The target is a halobacterial output domain-containing protein from Natrinema, possibly just one domain of it.

Target sequence: MIVRQIEGSDSPSQTVLRAVATETNTPVLELEPLYDTIDPEALNTLVTGNGAVRVAFDYQDFTVTVDAERVVLE

Starting antibody Fv, with VH and VL each numbered sequentially: VH: EVQLVESGGGLVQPGGSLRLSCAASGFDIDPFGIHWVRQAPGKGLEWVAYIFIALSSTSYADSVKGRFTISADTSKNTAYLQMNSLRAEDTAVYYCARANLLSFLTRDGGGAGFFNYWGQGTLVTVSS VL: DIQMTQSPSSLSASVGDRVTITCRASQSISNKLAWYQQKPGKAPKLLIYSASRLRSGVPSRFSGSRSGTDFTLTISSLQPEDFATYYCQQYNSLPATFGQGTKVEIK

The two are predicted to dock like this:
């Protein structure tokens, strides 16, 4: 279980990409496009506009859970 | 470990009702899309329904629309399929499954996702 | 709805054979195709997603490919544990739709 806080200037979707890139030792540009799984702007809008909403999906063999504060990789 | 366990299947007469349960463990169901998929004996797989609890978003196959209702109770970590006005063609093993993505966050709002986690299934037989 | 036409409906093969199963989508689904293996009395098990990506833990003898709306599952060297029914599934659009299945029997 890997937990990444969403830092001030980063979007939730950017935090997902950086967390996965770090854990897989893979440059972001070589990952599967996140857009093939979920719309990054829709993700960002949903979780930042609704602090109680958590969204989960599978990406790069992780189960990713996202809310307004953090990204969790399992 | 992620587990889904279906229950509530059985024998029911045409026109009857039955409620299936999908109890989840090892994860909270509310941030995921939960689906029901059925398989008639000796036949292929048919998608039935979908729920995303956080937004109360649901969708149904045309074959069950108006007769089946999907719901969930987060306090019990359980999804449900209420089946009314049952017909012989509803006879099947019913699986619940967790999808890899959320249908309403795809570009068209209609992505189904693929299913990495399935329950063991529960048999519903609709017969006179 | 997007129809998935799977062929053949059944086949018999020997251990060590190369087996090929195909699915055709009735319209473009991009790479949004999954392959499942199902053994009698069990739930389906995901093998491949995104047309060609192998799920973790699935043996490397399984592979998938895409050419337009035609998709192929290949088992490079059939093993005794591979007898099962295989299904393709498009996940581009709801309703999710499946091919009718291919039963693979070991001679």
């Amino acid at each position: 279980m890997i937990v990444r806080q969403i830092e001030g200037s980063d979007s939730p979707s950017q935090t997902v990409l950086r967390a996965v890139a770090t854990e897989t030792n893979t440059p972001v540009l070589e990952l599967e496009p996140l857009y093939d799984t979920i719309d990054p702007e829709a993700l960002n809008t949903l979780v930042t506009g609704n602090g109680a909403v958590r969204v989960a999906f599978d990406y790069q063999d992780f189960t990713v859970t996202v809310d307004a504060e953090r990204v969790v990789l399992e | 470990e992620v587990q889904l366990v279906e229950s509530g299947g059985g024998l029911v007469q045409p026109g009857g009702s039955l409620r299936l349960s999908c109890a989840a463990s090892g994860f909270d169901i509310d941030p995921f899309g939960i689906h029901w998929v059925r398989q008639a004996p000796g036949k292929g797989l048919e998608w039935v329904a979908y729920i995303f609890i956080a937004l109360s978003s649901t969708s149904y196959a045309d074959s069950v629309k108006g007769r089946f209702t999907i719901s969930a109770d987060t306090s019990k970590n359980t999804a449900y399929l209420q089946m009314n006005s049952l017909r012989a063609e509803d006879t099947a093993v019913y699986y619940c499954a967790r999808a890899n993505l959320l249908s309403f966050l795809t570009r068209d709002g209609g992505g189904a996702g693929f299913f990495n986690y399935w329950g063991q299934g529960t048999l519903v037989t609709v017969s006179s | 709805d997007i129809q998935m036409t799977q062929s053949p409906s059944s086949l018999s093969a020997s251990v060590g054979d190369r087996v090929t199963i195909t699915c055709r989508a009735s319209q473009s689904i991009s790479n949004k195709l999954a392959w499942y293996q199902q053994k009698p009395g069990k739930a389906p098990k995901l093998l491949i997603y995104s047309a060609s990506r192998l799920r973790s833990g699935v043996p490397s003898r399984f592979s998938g490919s895409r050419s337009g709306t035609d998709f192929t599952l290949t088992i490079s060297s059939l093993q005794p544990e591979d007898f099962a029914t295989y299904y393709c599934q498009q996940y581009n659009s709801l309703p999710a739709t499946f091919g009718q299945g291919t039963k693979v029997e070991i001679k």

Every structure and outcome here is a computed prediction, and none has been measured in the laboratory.

If we make the replacement VH N116T in the starting design, our first reference, do we lose predicted affinity?

Prediction: No, we gain it. VH Asn116, in CDR-H3, only brushes target Asp58, whereas threonine forms a hydrogen bond with it. The short, branched side chain probably holds its hydroxyl where the aspartate can accept that bond. This variant becomes the reference.

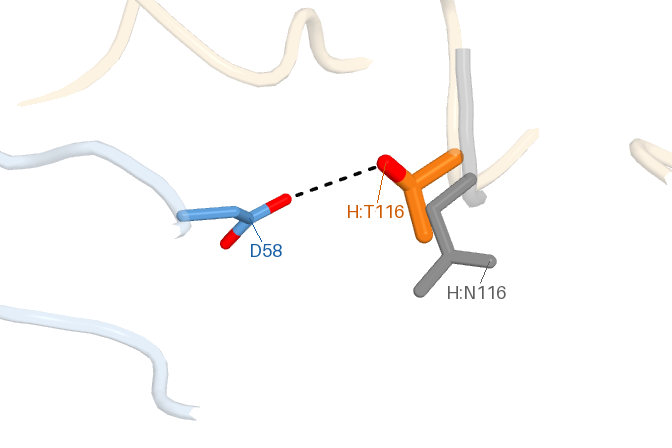
VH N116T beside target Asp58, with the old side chain in gray, the new one in orange and the target in blue. These views use one predicted model apiece and draw its polar contacts as dashes; the discussion ignores those that don't recur across predictions.

What is the expected binding outcome of VH L105I?

Prediction: Probably greatly diminished binding. VH Leu105, in CDR-H3, nestles against target Ile38, Ala42, Leu43 and Val55, and its backbone hydrogen-bonds to that of target Asp39. Isoleucine keeps Ile38 and Ala42 and reaches Leu46, but loses Leu43, Val55 and the backbone bond.

Elsewhere, VH Phe52 leaves target Val55, VH Leu55 meets target Leu46, VL Tyr49 bonds to target Glu32, and VH Asn100 changes how it bonds to the backbone of target Asp58. Isoleucine is as hydrophobic as leucine but branches nearer the backbone, so shape is the likely problem. The reference stays.

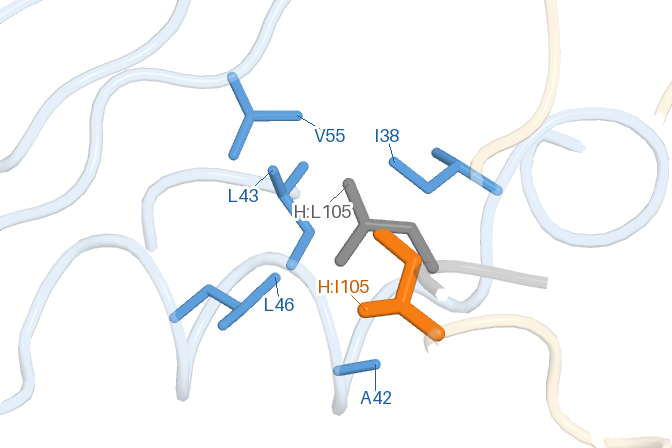
VH L105I with target Ile38, Ala42, Leu43, Leu46 and Val55.

Is the VH L105M variant predicted to bind the target more strongly?

Prediction: No, it appears to bind more weakly. Methionine preserves leucine's contacts, including the backbone bond to target Asp39, and adds target Leu46. Again VH Leu55 gains target Leu46 while VH Phe52 loses target Val55. These contacts do not readily explain the decline, though a flexible methionine may fill the hydrophobic patch less snugly. We keep leucine.

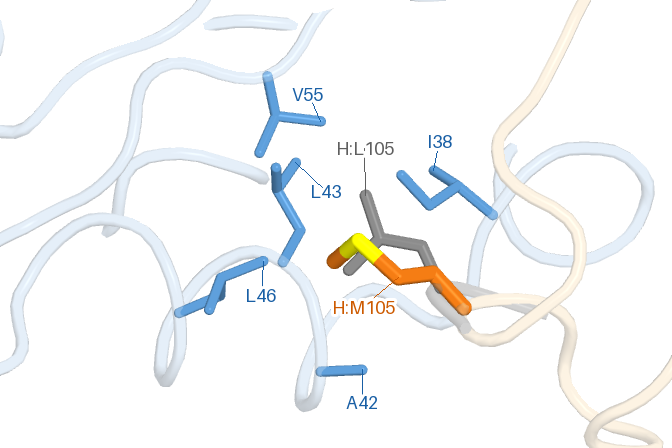
VH L105M with target Ile38, Ala42, Leu43, Leu46 and Val55.

If we make VH D30W, P31G, L101F and L102Q together, do we lose predicted affinity?

Prediction: Yes, it falls sharply, and the variant cannot be placed reliably on the target. In the reference's CDR-H1, VH Asp30 lies at the edge of target Arg54. VH Pro31 rests against target Arg54, Val55, Ala56 and Thr65, with a backbone hydrogen bond to Ala56. In CDR-H3, VH Leu101 contacts target Thr37 and VH Leu102 contacts target Val55.

Glycine removes proline's ring and rigidity, glutamine puts a polar group by a valine, and the two aromatic residues add bulk. Any of these could contribute, and none is carried forward.

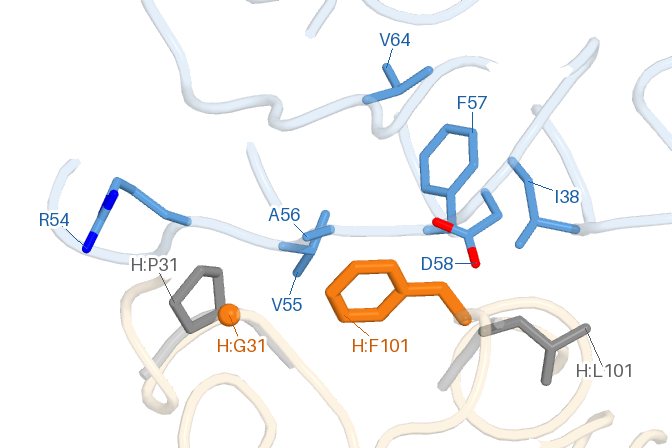
VH P31G and L101F, with the variant laid onto the reference pose, near target Ile38, Arg54, Val55, Ala56, Phe57, Asp58 and Val64.

What is the expected binding outcome of combining VH R98D, N100P, L101G and R107T?

Prediction: Probably much weaker binding, with no dependable model of the complex. All four positions are in CDR-H3. In the reference, VH Arg98 forms a salt bridge with target Asp58 and a hydrogen bond with target Thr63. VH Asn100 lies against Asp58 and bonds to it backbone to backbone. VH Leu101 meets target Thr37, and VH Arg107 grazes target Asp39.

Aspartate at VH 98 would face a like charge, proline has no backbone NH to donate, and glycine has no side chain to offer Thr37. The target's Asp58 region may therefore lose its support, but the effects cannot be separated. The reference is unchanged.

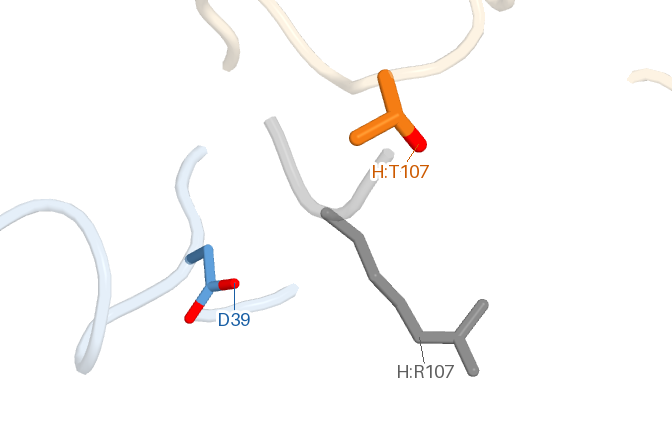
VH R107T near target Asp39, with the variant laid onto the reference pose.

Is the VH L102I variant predicted to bind the target more strongly?

Prediction: Yes, it appears to bind more strongly. Both leucine and isoleucine sit against target Val55, on a strand. Around them, VH Leu55 gains target Leu46, while VH Phe52 loses target Val55, VH Leu105 loses target Leu43, and VL Lys32 loses its hydrogen bond to the backbone of target Asp36.

The contacts offer no clear reason for the gain. Isoleucine's branching might suit the local shape of CDR-H3 while preserving the hydrophobic contact. This variant becomes the reference.

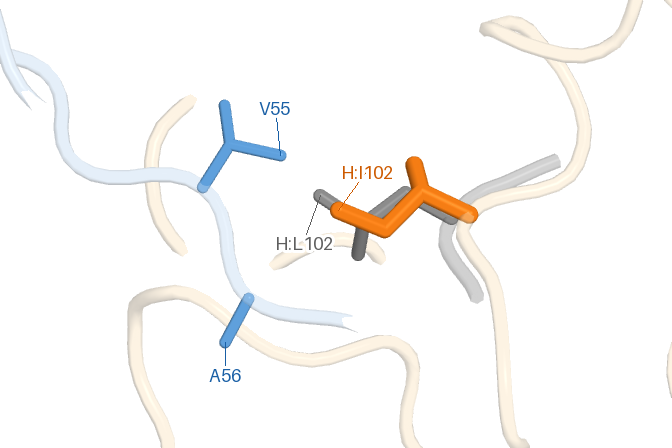
VH L102I with target Val55 and Ala56.

If we make VH S56G, do we lose predicted affinity?

Prediction: No, affinity is roughly kept. Neither serine nor glycine at this CDR-H2 position makes lasting contact with the target, which probably explains why the hydroxyl matters little. With no clear gain, the reference retains serine.

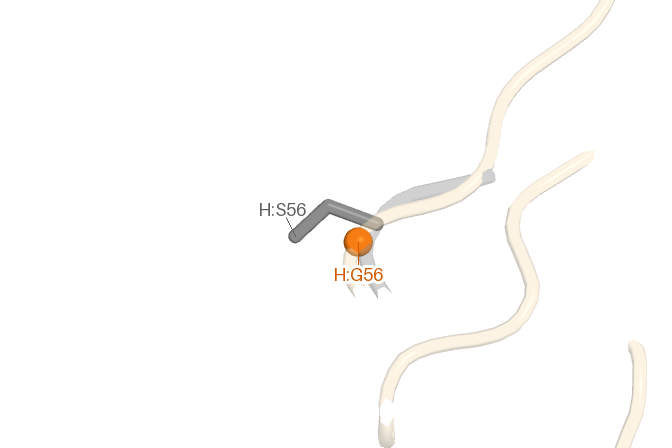
VH S56G, with no target residue close enough to be drawn.

What is the expected binding outcome of combining VH D28V, A54R, L101F and F104Y?

Prediction: Probably a large loss of binding, and the variant's placement is uncertain. In the reference, VH Asp28 of CDR-H1 forms a salt bridge with target Arg54, and VH Ala54 of CDR-H2 lightly touches target Val53 and Arg54. VH Leu101 meets target Thr37, and VH Phe104 leans on target Leu46.

The variant removes a negative charge near target Arg54 and introduces a positive one, a plausible source of trouble. It also enlarges VH 101 and adds a hydroxyl at a hydrophobic contact, so no single cause is established. We discard the set.

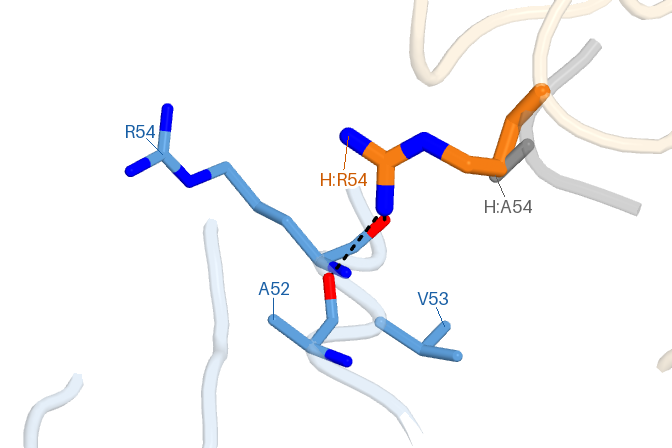
VH A54R with target Ala52, Val53 and Arg54.

Is the variant with VH F52Y, L105R and T106I plus VL R53K predicted to bind the target more strongly?

Prediction: No, it appears to bind far more weakly, and no trustworthy pose emerges. In the reference, VH Phe52 skims target Leu46, Val53, Arg54 and Val55, and VH Thr106 skims target Thr37 and Asp39. VH Leu105 sits among target Ile38, Ala42, Leu46 and Val55, bonded to the backbone of Asp39. VL Arg53, in CDR-L2, lies along target Glu32 and forms a salt bridge with it.

Lysine preserves that positive charge, whereas arginine at VH 105 brings a charge to a hydrophobic patch. The latter is a natural suspect, although this variant cannot isolate it. The reference stands.

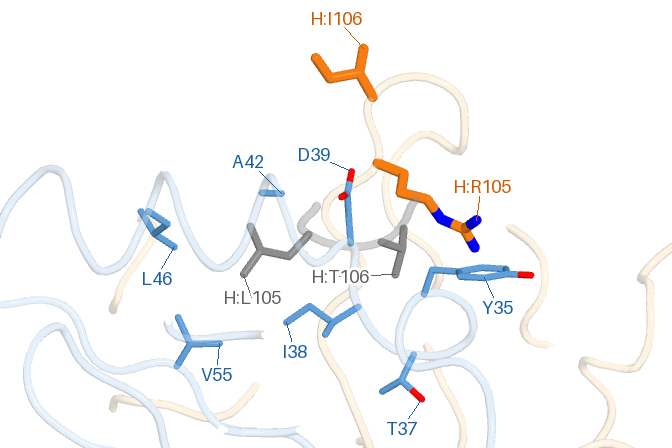
VH L105R and T106I, with the variant laid onto the reference pose, near target Tyr35, Thr37, Ile38, Asp39, Ala42, Leu46 and Val55.

If we make VH I53P and G110L together with VL Y49L and S56V, do we lose predicted affinity?

Prediction: No, we gain it. VH 53 in CDR-H2 and VH 110 in CDR-H3 have no persistent target contact before or after. The framework residue VL Tyr49 hydrogen-bonds to target Asp61, and leucine gives up that bond. VL Ser56, in CDR-L2, makes no stable contact, while valine just reaches Asp61.

These contacts do not account for the improvement. Introducing proline and replacing glycine could stiffen the loops, but no individual replacement can be credited. All four pass into the new reference.

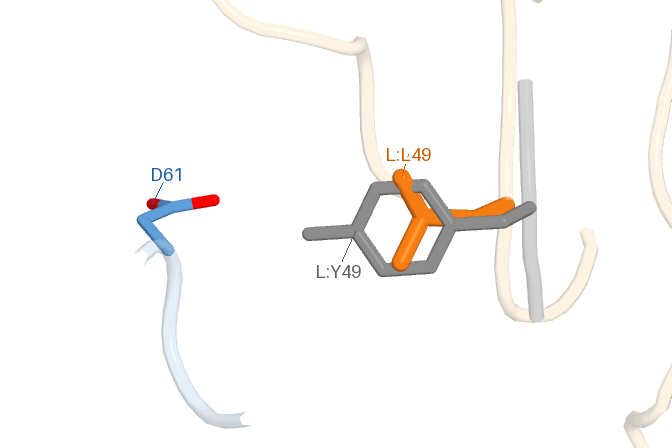
VL Y49L beside target Asp61.

What is the expected binding outcome of VH F32L?

Prediction: Probably severely diminished binding, with no reliable pose for the variant. VH Phe32, in CDR-H1, lies against target Ala56 and Thr63. Leucine is also hydrophobic, but smaller and not flat. The aromatic ring may be needed to cover these short side chains on the target's strands, or to support its own loop. We keep phenylalanine.

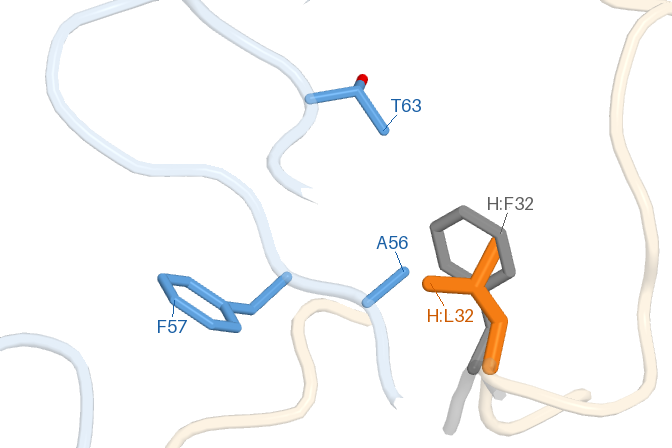
VH F32L with target Ala56, Phe57 and Thr63.

Is the variant with VH A54N, L55D, L101F and L105V predicted to bind the target more strongly?

Prediction: No, it appears to bind much more weakly, and its position on the target is unresolved. In the reference, VH Ala54 is at the fringe of target Val53 and Arg54, VH Leu55 contacts target Leu46, and VH Leu101 contacts target Thr37. VH Leu105 occupies its hydrophobic patch and bonds to the backbone of target Asp39.

Aspartate would put a charge beside target Leu46, and valine is shorter than leucine and branches like the isoleucine tried at VH 105. Both may hurt, but they are not tested apart. VH L101F has likewise appeared only in combinations, so its own effect is unknown. None is retained.

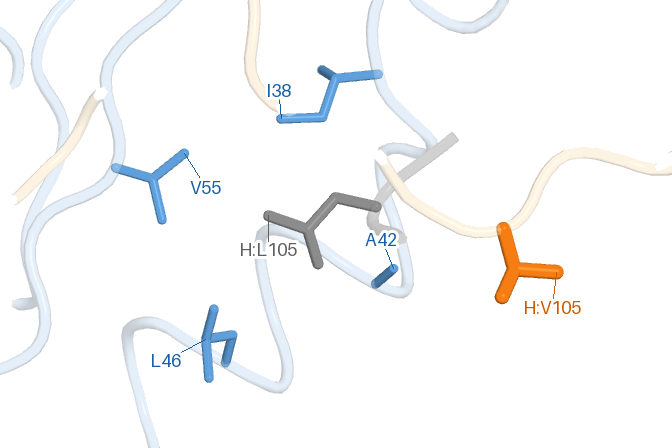
VH L105V, with the variant laid onto the reference pose, near target Ile38, Ala42, Leu46 and Val55.

If we make VH L105R alone, do we lose predicted affinity?

Prediction: Yes, it falls steeply. Arginine holds none of leucine's contacts with target Ile38, Ala42, Leu46 and Val55, nor the backbone bond to Asp39. Its neighbors shift: VH Leu101 moves from target Thr37 to Ile38, VH Leu55 moves from target Leu46 to Val53, and VH Phe104 meets target Ala42. VH Asn100 also loses its packing against target Asp58.

The patch seems unable to accommodate a long, charged side chain, and the rearrangement apparently does not compensate. The reference keeps leucine.

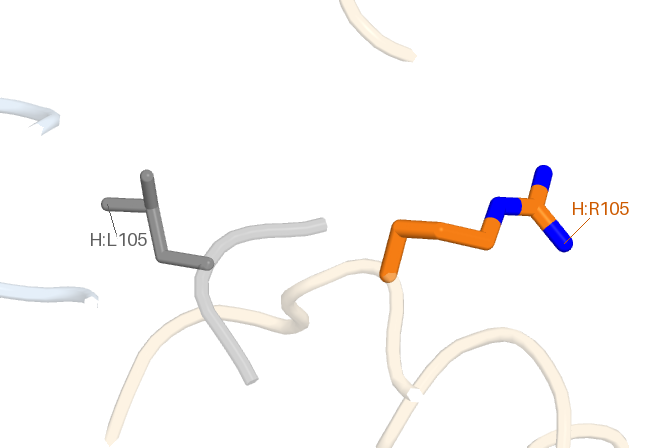
VH L105R, with the reference binder laid onto the new pose and no target residue close enough to be drawn.

What is the expected binding outcome of VL S50V?

Prediction: Probably greatly reduced binding. VL Ser50, in CDR-L2, has only a glancing contact with target Glu32, and valine has an equally marginal one with target Asp36. Such light contacts do not explain so large a drop. A small polar residue may simply suit this acidic edge better than a branched hydrophobic one. Serine stays.

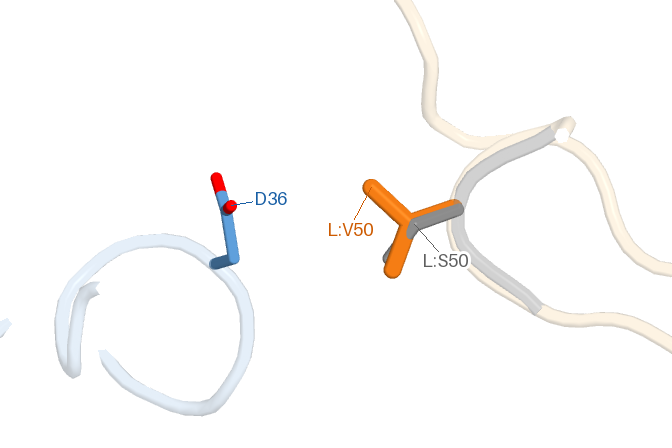
VL S50V near target Asp36, with the reference binder laid onto the new pose.

Is the VH L105F variant predicted to bind the target more strongly?

Prediction: No, it appears to bind more weakly. Phenylalanine makes no sustained target contact, forfeiting leucine's hydrophobic patch and the backbone bond to target Asp39. Instead, VH Phe104 reaches target Ile38 and Ala42, and VH Leu101 trades target Thr37 for Ile38. VH Leu55 loses target Leu46, and VH Arg107 loses target Tyr35.

The ring is probably too bulky for leucine's place. Together with the isoleucine and methionine variants, this suggests that hydrophobicity alone is insufficient here. The reference is unchanged.

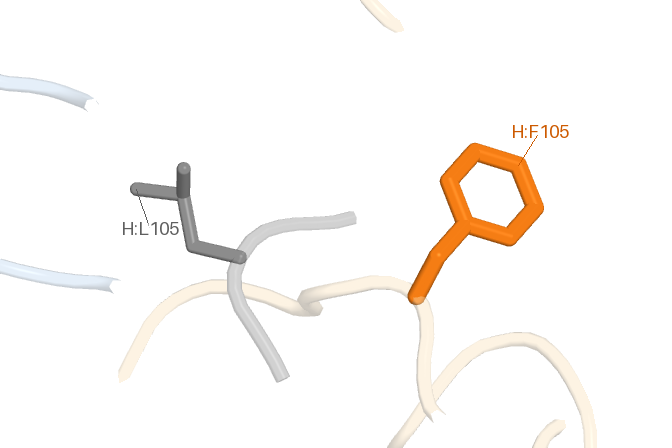
VH L105F, with the reference binder laid onto the new pose and no target residue close enough to be drawn.

The best design overall carries VH I53P, L102I, G110L and N116T with VL Y49L and S56V. It is predicted to bind far better than the starting design, and its interface is modelled with confidence.

Final sequence: VH: EVQLVESGGGLVQPGGSLRLSCAASGFDIDPFGIHWVRQAPGKGLEWVAYIFPALSSTSYADSVKGRFTISADTSKNTAYLQMNSLRAEDTAVYYCARANLISFLTRDGLGAGFFTYWGQGTLVTVSS VL: DIQMTQSPSSLSASVGDRVTITCRASQSISNKLAWYQQKPGKAPKLLILSASRLRVGVPSRFSGSRSGTDFTLTISSLQPEDFATYYCQQYNSLPATFGQGTKVEIK

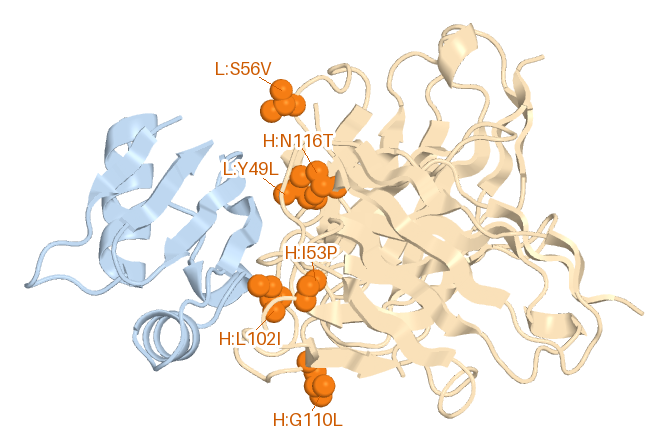
The final complex, with the target in pale blue, the binder in pale orange and the side chains that differ from the start as orange spheres.

For this target, the predictions favor a closely fitted hydrophobic center. Leucine at VH 105 covers target Ile38, Ala42, Leu46 and Val55 while bonding to the backbone of Asp39, and it outperforms isoleucine, methionine, phenylalanine and arginine. Beside it, isoleucine is preferred to leucine at VH 102, against target Val55, and VH Leu55 and Leu101 meet target Leu46 and Thr37. Along the target's strands, the predictions favor the ring of VH Phe32 over Ala56 and Thr63, next to VH Pro31 and its backbone bond to Ala56.

Around this center, the favored design complements the target's charges. VH Asp28 and Asp30 pair with target Arg54, and VL Arg53 pairs with target Glu32. Target Asp58 receives a salt bridge from VH Arg98, a backbone bond from VH Asn100 and a hydrogen bond from VH Thr116. Of these polar positions, only VH 116 is tested alone.

The predictions argue against changing shape or charge at VH 105, swapping the ring at VH 32 for leucine, placing valine at VL 50, or replacing several of the main contact residues at once. They leave more freedom at VH 56, which stays clear of the target, and at VL 49, whose hydrogen bond to target Asp61 the best design does without.